Designing a minibinder against a 4Fe-4S Mo/W bis-MGD-type domain protein

The target is a 4Fe-4S Mo/W bis-MGD-type domain-containing protein from Bacillota, and the sequence used here may be just one domain of it. The site is a patch of short strands and their surrounding loops, mixing nonpolar side chains with several arginines.

Target sequence: MQSRELTCIVCPMGCRVRVDFEGDGLAVSGNQCARGEKYCRQEVTRPVRVVTSLAAVSGARLPLCPVKTSVAVPKDRVEDVLREIRALRVAAPIQIGDVLIEDVAGTGADVVATANR

Starting binder, a helical miniprotein of 93 residues: GKEEIIDEVDSDVNNALKNVDDDEYTKDIKKAVQKALEEIKKALLKGKYKEAKKIKNELKKKVEKFQKVHPYSALKTIVELLELLIKSVIAAD

Folding the sequences together gives this model.
């Protein structure tokens, strides 16, 4: 694949922006502003995401604890990560930073608590 | 009590917002989340549960529209936290 087209959503103009892949670099054209270039460059080069979700908790006032991945995971692994979090059952007490799943879905990321329960 | 549940989930929502990028294209949805949270808290403290649910549903629609373009799992989590908040306050009342 040598090029992609995106619609920039940074402003109301909705610019059609072209990204050409040249060797190990890329070129952005069709943008009307620097923000459009930055947005499109990020969209084609950021295949990773931090995953945020809720884990089931027993023995606490609230039966759900917010969690996140310790690092960003590949975009195509997000659903695998969410599946493991949805299966998670933990008992209170939980403290911020507790590792609830190590190496979630084989991604190298951990799932950590982001609230006390 | 009611106030302890509100304080706990308020903290959870604000922490989850940190996992939504902070740029020109997310600023409006992040402001909408913060506004909805404050209005829901006020409504719940006054026992206006239908009003709280309406505010949450309006935010949910805005989040769903935004997510079609640039999905954040944190925004979905925030809507779920607001649902938990309302349900938990009603149960405690």
């Amino acid at each position: 694949m040598q090029s992609r087209e995106l619609t920039c959503i940074v402003c109301p103009m909705g610019c059609r922006v072209r990204v050409d892949f040249e060797g190990d670099g890329l070129a952005v054209s069709g943008n009307q502003c620097a923000r459009g270039e930055k947005y499109c460059r990020q969209e084609v080069t950021r295949p990773v995401r931090v995953v945020t979700s809720l884990a089931a908790v027993s023995g606490a006032r609230l039966p759900l604890c917010p969690v996140k991945t310790s690092v960003a995971v590949p975009k195509d692994r997000v659903e695998d990560v969410l599946r493991e979090i949805r299966a998670l059952r933990v008992a209170a007490p939980i403290q911020i930073g507790d590792v609830l799943i190590e190496d979630v879905a084989g991604t190298g990321a951990d799932v950590v608590a982001t609230a006390n329960r | 009590g009611k106030e302890e549940i509100i304080d706990e989930v308020d903290s959870d929502v604000n922490n989850a917002l940190k996992n939504v990028d902070d740029d020109e294209y997310t600023k409006d949805i992040k402001k909408a989340v913060q506004k909805a949270l404050e209005e829901i808290k006020k409504a719940l403290l006054k026992g206006k549960y239908k009003e709280a649910k309406k505010i949450k549903n309006e935010l949910k629609k805005k989040v769903e529209k935004f997510q079609k373009v640039h999905p954040y799992s944190a925004l979905k989590t925030i809507v779920e936290l607001l649902e938990l908040l309302i349900k938990s306050v009603i149960a405690a009342d």

Every structure and binding outcome here comes from a computed prediction, not a measurement.

In the starting model, binder helix 4 lies against target residues T52 to L54 and reaches P63 and L64. Helix 1 meets target R61, L62, P66 and R117, while two binder loops approach the region around target I9. Each candidate is made from the running best, initially this design, and edited residues always belong to the binder.

The first candidate is E4->L/E8->R, where E4 forms a salt bridge with target R61 and E8 rests against target L62. Following these edits, predicted binding is essentially unaltered. The binder sits differently, however, with L4 against target R86 and R8 hydrogen bonding to the target backbone at L54, I85 and R86. The tie therefore says little about what the original arrangement tolerates, and the starting design stays.

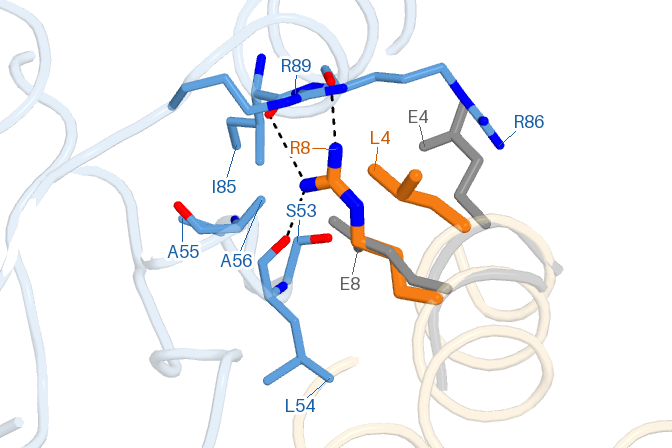
E8->R and E4->L near target L54, I85, R86 and R89, with old side chains gray, new ones orange and target residues blue. Here and below, any dashes link polar atoms that lie close in one sampled model; the text goes by what most predictions agree on, which may be fewer bonds.

V69->N/T77->I changes a valine that touches target I9 and a threonine that lies along target T52 to L54, hydrogen bonding to the T52 backbone. This is likely a poorer binder than the running best. The binder shifts, N69 only grazes I9, and both position 77 and binder S73 lose their bonds to T52. Isoleucine's lack of a hydroxyl is a plausible cause.

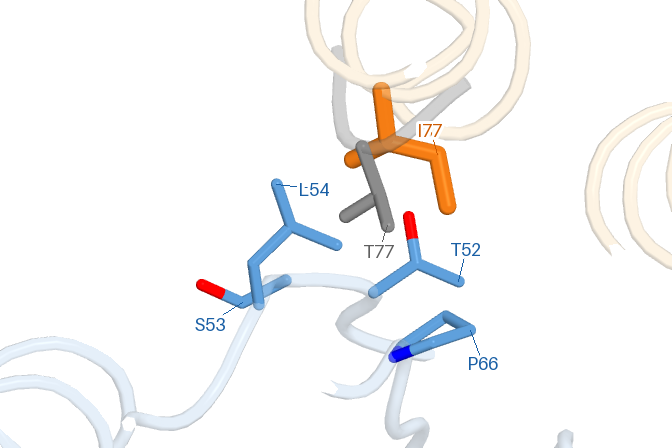
T77->I beside target T52, S53, L54 and P66.

E8->F/A74->Y puts aromatic rings where E8 meets target L62 and A74 meets target T52. On this prediction, the pair would make binding far weaker. No reliable placement of the binder emerges, so I can only suspect that tyrosine is too large for the alanine's place against the strand.

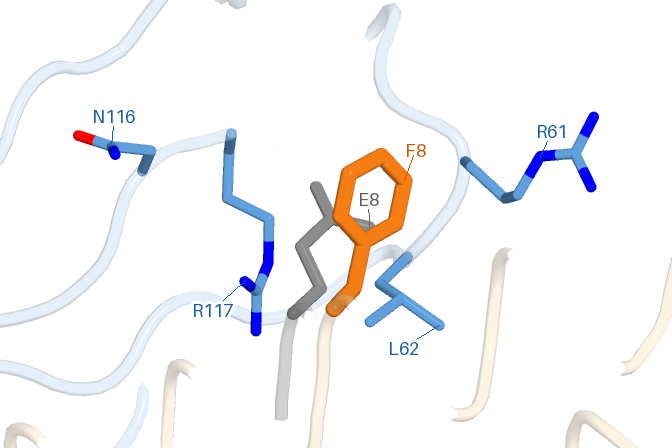
E8->F with target R61, L62, N116 and R117.

In D12->F/S88->L, the aspartate rests on target P66 and pairs with target R117, while the serine just brushes target L62. The computed result is a large regression from the running best. The model cannot place the binder with confidence, perhaps because phenylalanine cannot replace the salt bridge.

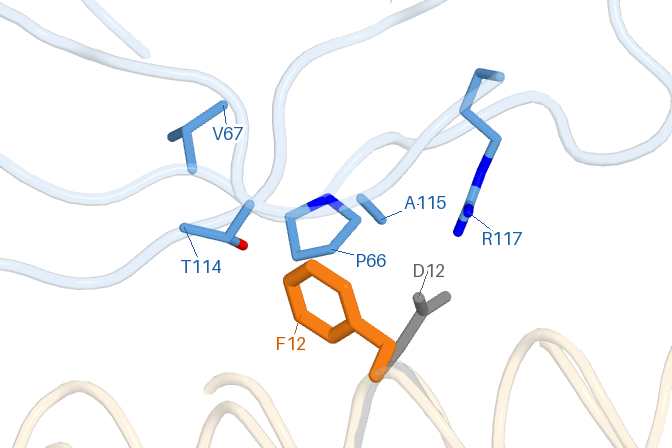
D12->F with target P66, T114 and R117.

E24->D/V79->I shortens an acid paired with target R35 and enlarges a valine that has no steady target contact. The modelled interaction is largely unaffected. D24 keeps the salt bridge, as suits a conservative exchange, and small contact gains along helix 4 bring no clear advantage. Neither edit is kept.

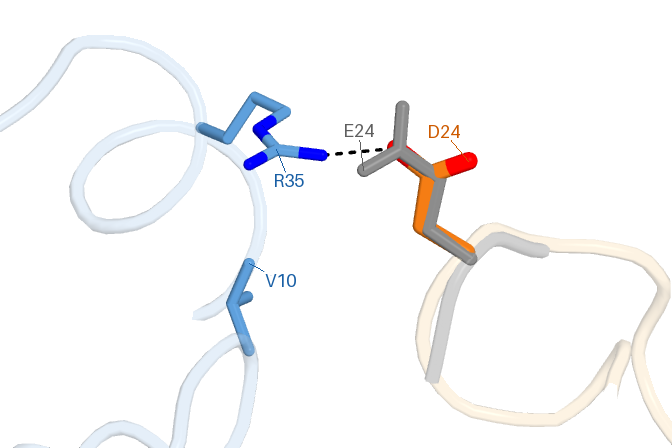
E24->D near target V10 and R35.

H70->Y/L84->Y replaces a histidine hydrogen bonded to target E43 and a leucine lying on target P63 and L64. With these edits, predicted binding is greatly reduced. Y70 engages target R49 and K75 instead, Y84 covers target L62 to L64, and binder Y25 leaves target Y39. These contacts do not readily explain so large a drop.

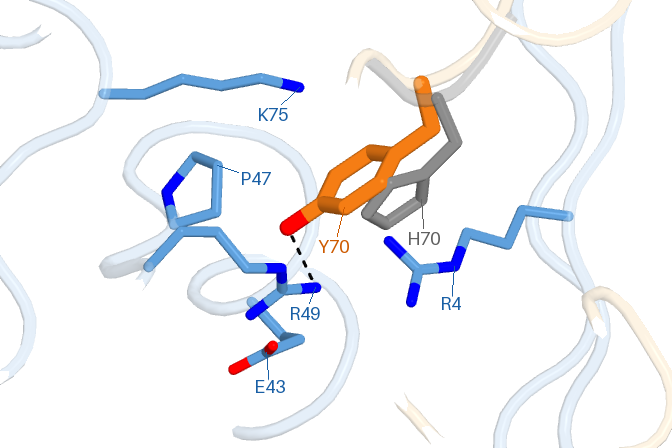
H70->Y among target E43, R49 and K75.

N19->D/L81->I alters an asparagine that skims target V50, T52 and K68, and a leucine seated on target L54. The variant is likely a much poorer binder than the running best. D19 gains a salt bridge to K68 and I81 still meets L54, but the binder shifts and its Y25 loses target Y39. New charge pairs apparently need not mean a better overall fit.

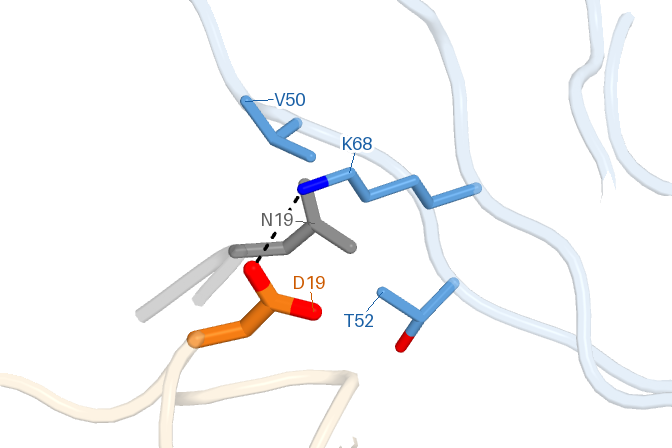
N19->D with target V50, T52 and K68.

V69->N/H70->P changes the neighbouring loop residues that contact target I9 and E43, respectively. The prediction is that this would make binding stronger. P70 settles against target R49, which N69 touches only lightly. As the binder shifts, its E8 gains a salt bridge to target R117, S73 a hydrogen bond to the target V50 backbone, and L84 a contact with target L62. Proline may restrain the loop in a shape that seats both helices better, although its effect is not isolated. This becomes the running best.

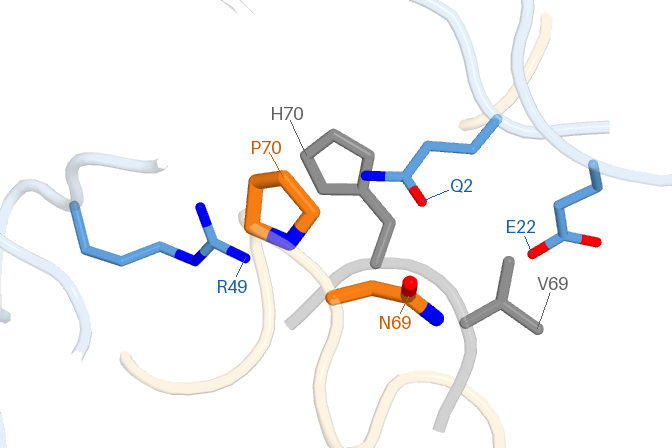
H70->P and V69->N with target Q2, E22 and R49.

N15->Q/F66->Y involves an asparagine that hardly reaches target T114 and a helix 3 phenylalanine with no steady target partner. The calculation shows no real change from the running best. Both replacements remain just as peripheral, which probably explains the tie, and neither is carried forward.

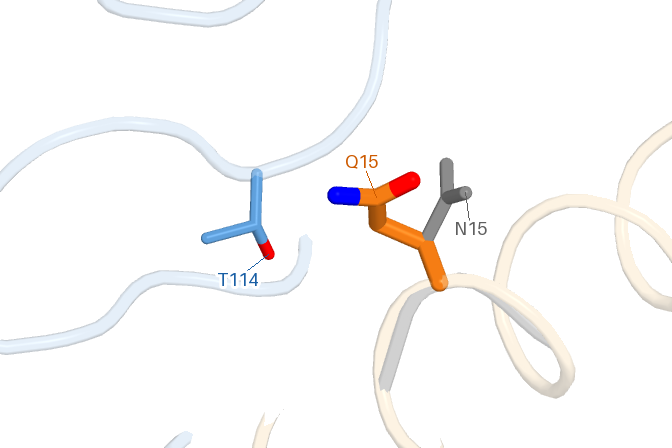
N15->Q beside target T114.

E24->D/P70->D edits a glutamate that now lacks a steady contact, along with the proline on target R49. The predicted interaction suffers. Neither aspartate holds on to the target, and the binder shifts, losing its recently gained bonds to target R117 and V50. Since E24->D was tolerated earlier, losing the proline is the likelier cause.

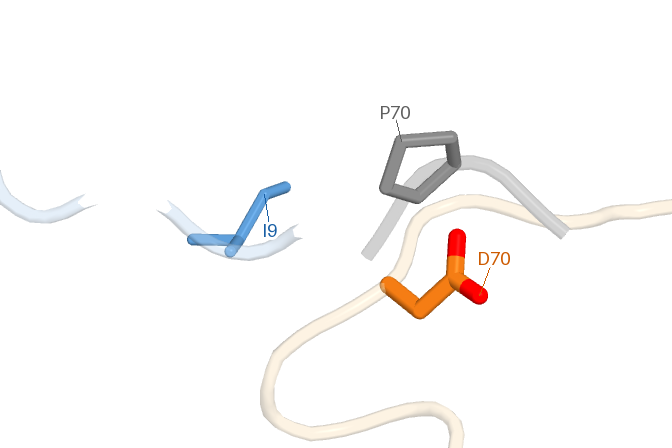
P70->D with target I9.

D12->S/D23->E changes the aspartate at target P66 and R117, plus a loop residue without a regular partner. Following these edits, computed binding is sharply reduced. There is no trustworthy complex to inspect, but a neutral serine cannot balance the arginine's charge, which again points toward position 12.

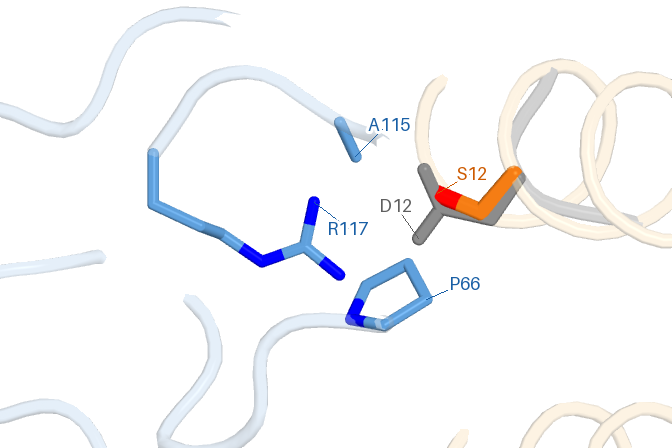
D12->S with target P66, A115 and R117.

I5->V/D12->G trims the isoleucine against target R61 and removes the side chain that meets target P66 and R117. This is likely a far poorer binder than the running best. It docks differently, with V5 just reaching target L62 and G12 just reaching target L54. Besides forfeiting the salt bridge, glycine may loosen helix 1.

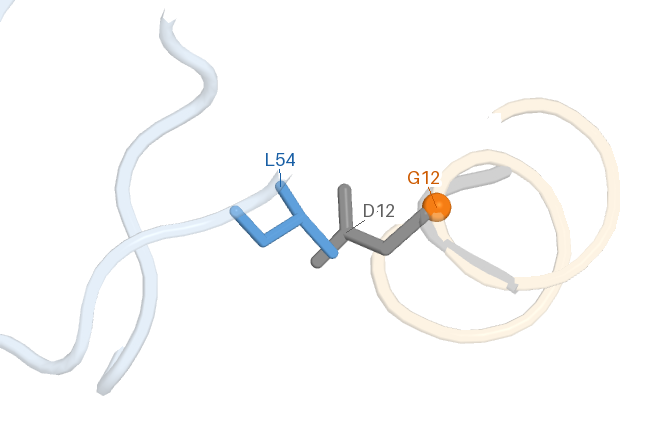
D12->G near target L54.

E4->Y/T77->R replaces an acid paired with target R61 and the threonine now bonded to the target backbone at T52 and S53. On this prediction, binding would be much weaker. The binder finds no convincing position. A long, charged arginine probably fits badly where threonine lies close against the strand.

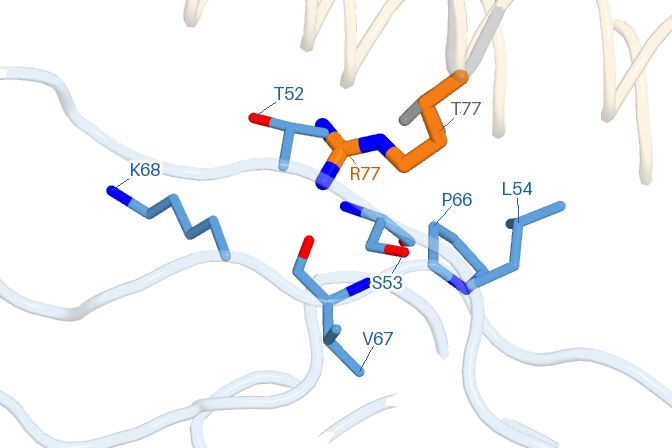
T77->R with target T52, S53, L54 and K68.

D12->P/S73->P substitutes the aspartate paired with target R117 and the serine bonded to the target backbone at V50 and T52. The model gives a large regression from the running best. The binder adopts another orientation, with P12 on target T52 to L54 and P73 on target E79. Proline supplies neither polar side chain and may also distort helix 1.

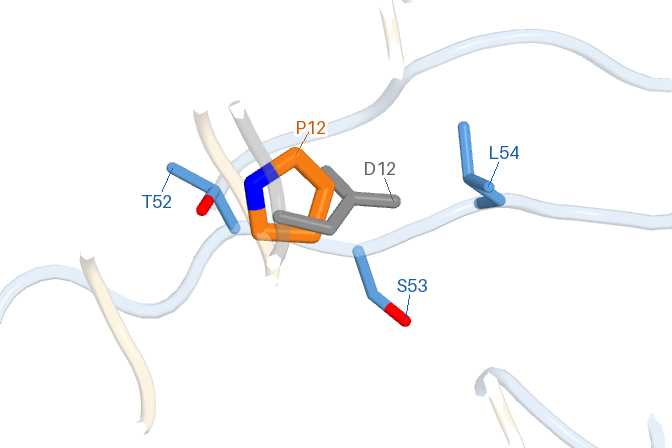
D12->P beside target T52, S53 and L54.

Y25->D/S73->T changes a tyrosine that no longer has a steady contact and that same serine at target V50 and T52. The predicted interaction benefits. T73 keeps both backbone hydrogen bonds and also nestles against T52, binder A74 regains its T52 contact, and D25 only brushes target I9 to C11. Threonine's extra methyl plausibly adds packing while preserving the hydroxyl, though D25 may contribute. Both edits join the running best.

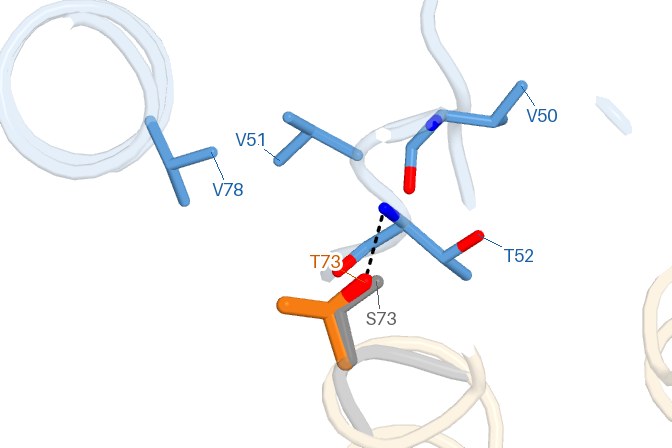
S73->T with target V50, V51, T52 and V78.

V9->Y/L84->W enlarges a valine that grazes target L62 and the leucine spanning target L62 to L64. After these edits, modelled binding is greatly reduced. Y9 reaches L62 and W84 keeps P63 and L64, but binder I5 loses target R61 and binder E8 loses target R117. The added bulk may push helix 1 away from its partners.

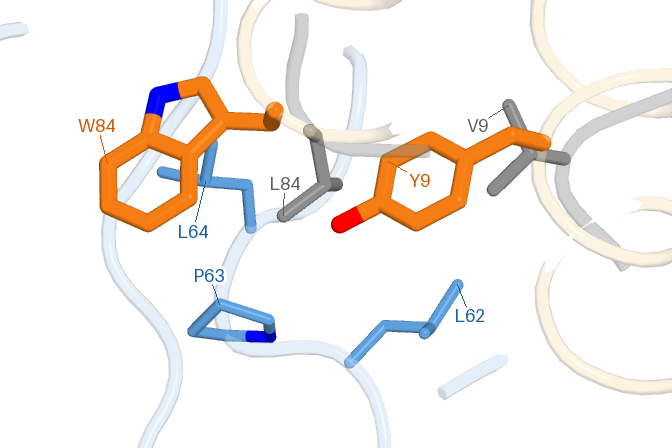
L84->W and V9->Y with target L62, P63 and L64.

E4->K/E8->K reverses two charges. E4 now scarcely touches target R61, whereas E8 bridges target R61 and R117. The result is likely a much poorer binder than the running best. K4 has no steady contact, and K8 still lies on target L62 but brings positive charge close to R117. The binder shifts and its T73 loses the bond to target V50. Trading salt bridges for repulsion is the probable reason.

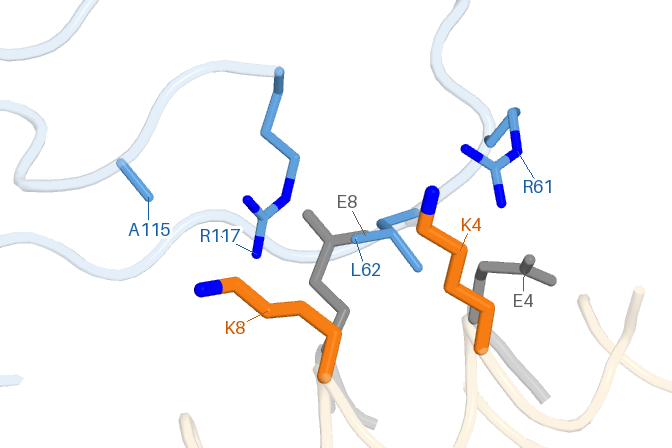
E8->K and E4->K with target R61, L62 and R117.

N69->F/P70->V replaces an asparagine at the edge of target I9 and the proline now resting on target I9 and R49. By this calculation, the pair would make binding weaker. F69 finds no lasting partner and V70 keeps only R49, while binder T73 loses its bond to target V50 and A74 leaves target T52. This fits the idea that loop shape helps seat helix 4.

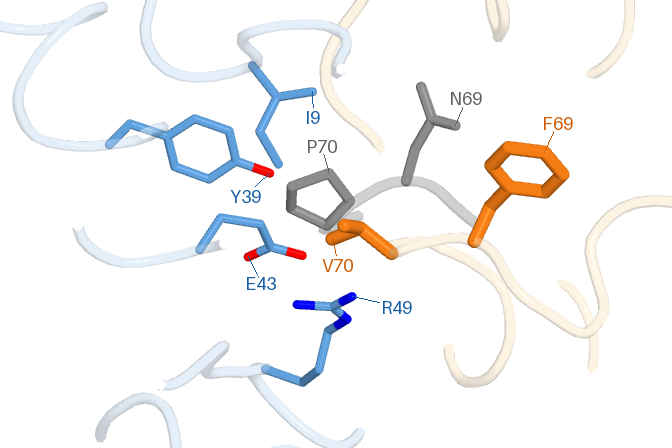
P70->V and N69->F among target I9, Y39, E43 and R49.

P70->Y/L81->V changes the proline on target I9 and R49 and the leucine on target L54. The prediction is a large regression from the running best. Y70 makes no steady contact, V81 still meets L54, and the shifted binder loses the salt bridge from its E8 to target R117. New backbone bonds to target T52 apparently do not compensate, and either edit could be responsible.

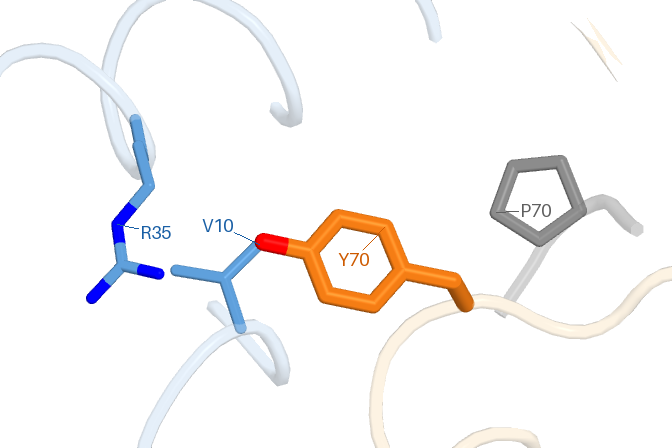
P70->Y with target V10 and R35.

The best design overall carries Y25->D/V69->N/H70->P/S73->T. It is predicted to bind better than the start, and its interface is modelled with confidence.

Final sequence: GKEEIIDEVDSDVNNALKNVDDDEDTKDIKKAVQKALEEIKKALLKGKYKEAKKIKNELKKKVEKFQKNPPYTALKTIVELLELLIKSVIAAD

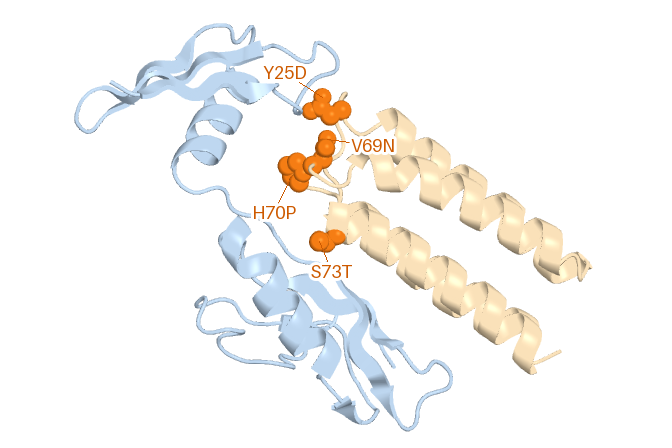
The whole final complex, with the target pale blue, the binder pale orange and side chains that differ from the start as orange spheres.

The predictions favor a binder that lays small side chains along target V50 to L54. Binder T73 and T77 offer hydroxyls to the target backbone, with A74 fitting close against T52. Further along, binder L81 covers target L54, and L84 covers target L62 to L64. On helix 1 they favor acids at positions 8 and 12, with E8 pairing with target R61 and R117, D12 pairing with R117, and the nonpolar I5 resting on R61. In the loop they favor proline at 70, against target I9 and R49.

Because the edits came in pairs, the preference at any single position remains an inference. Still, the predictions argue against replacing D12 or P70, removing the hydroxyl at 77, exchanging L81 for a beta-branched residue, or putting aromatic bulk at 74 or 84. Positive charge at 8 holds level only when the binder docks differently. An added contact is worth having chiefly when the strand hydrogen bonds and the arginine salt bridges survive it.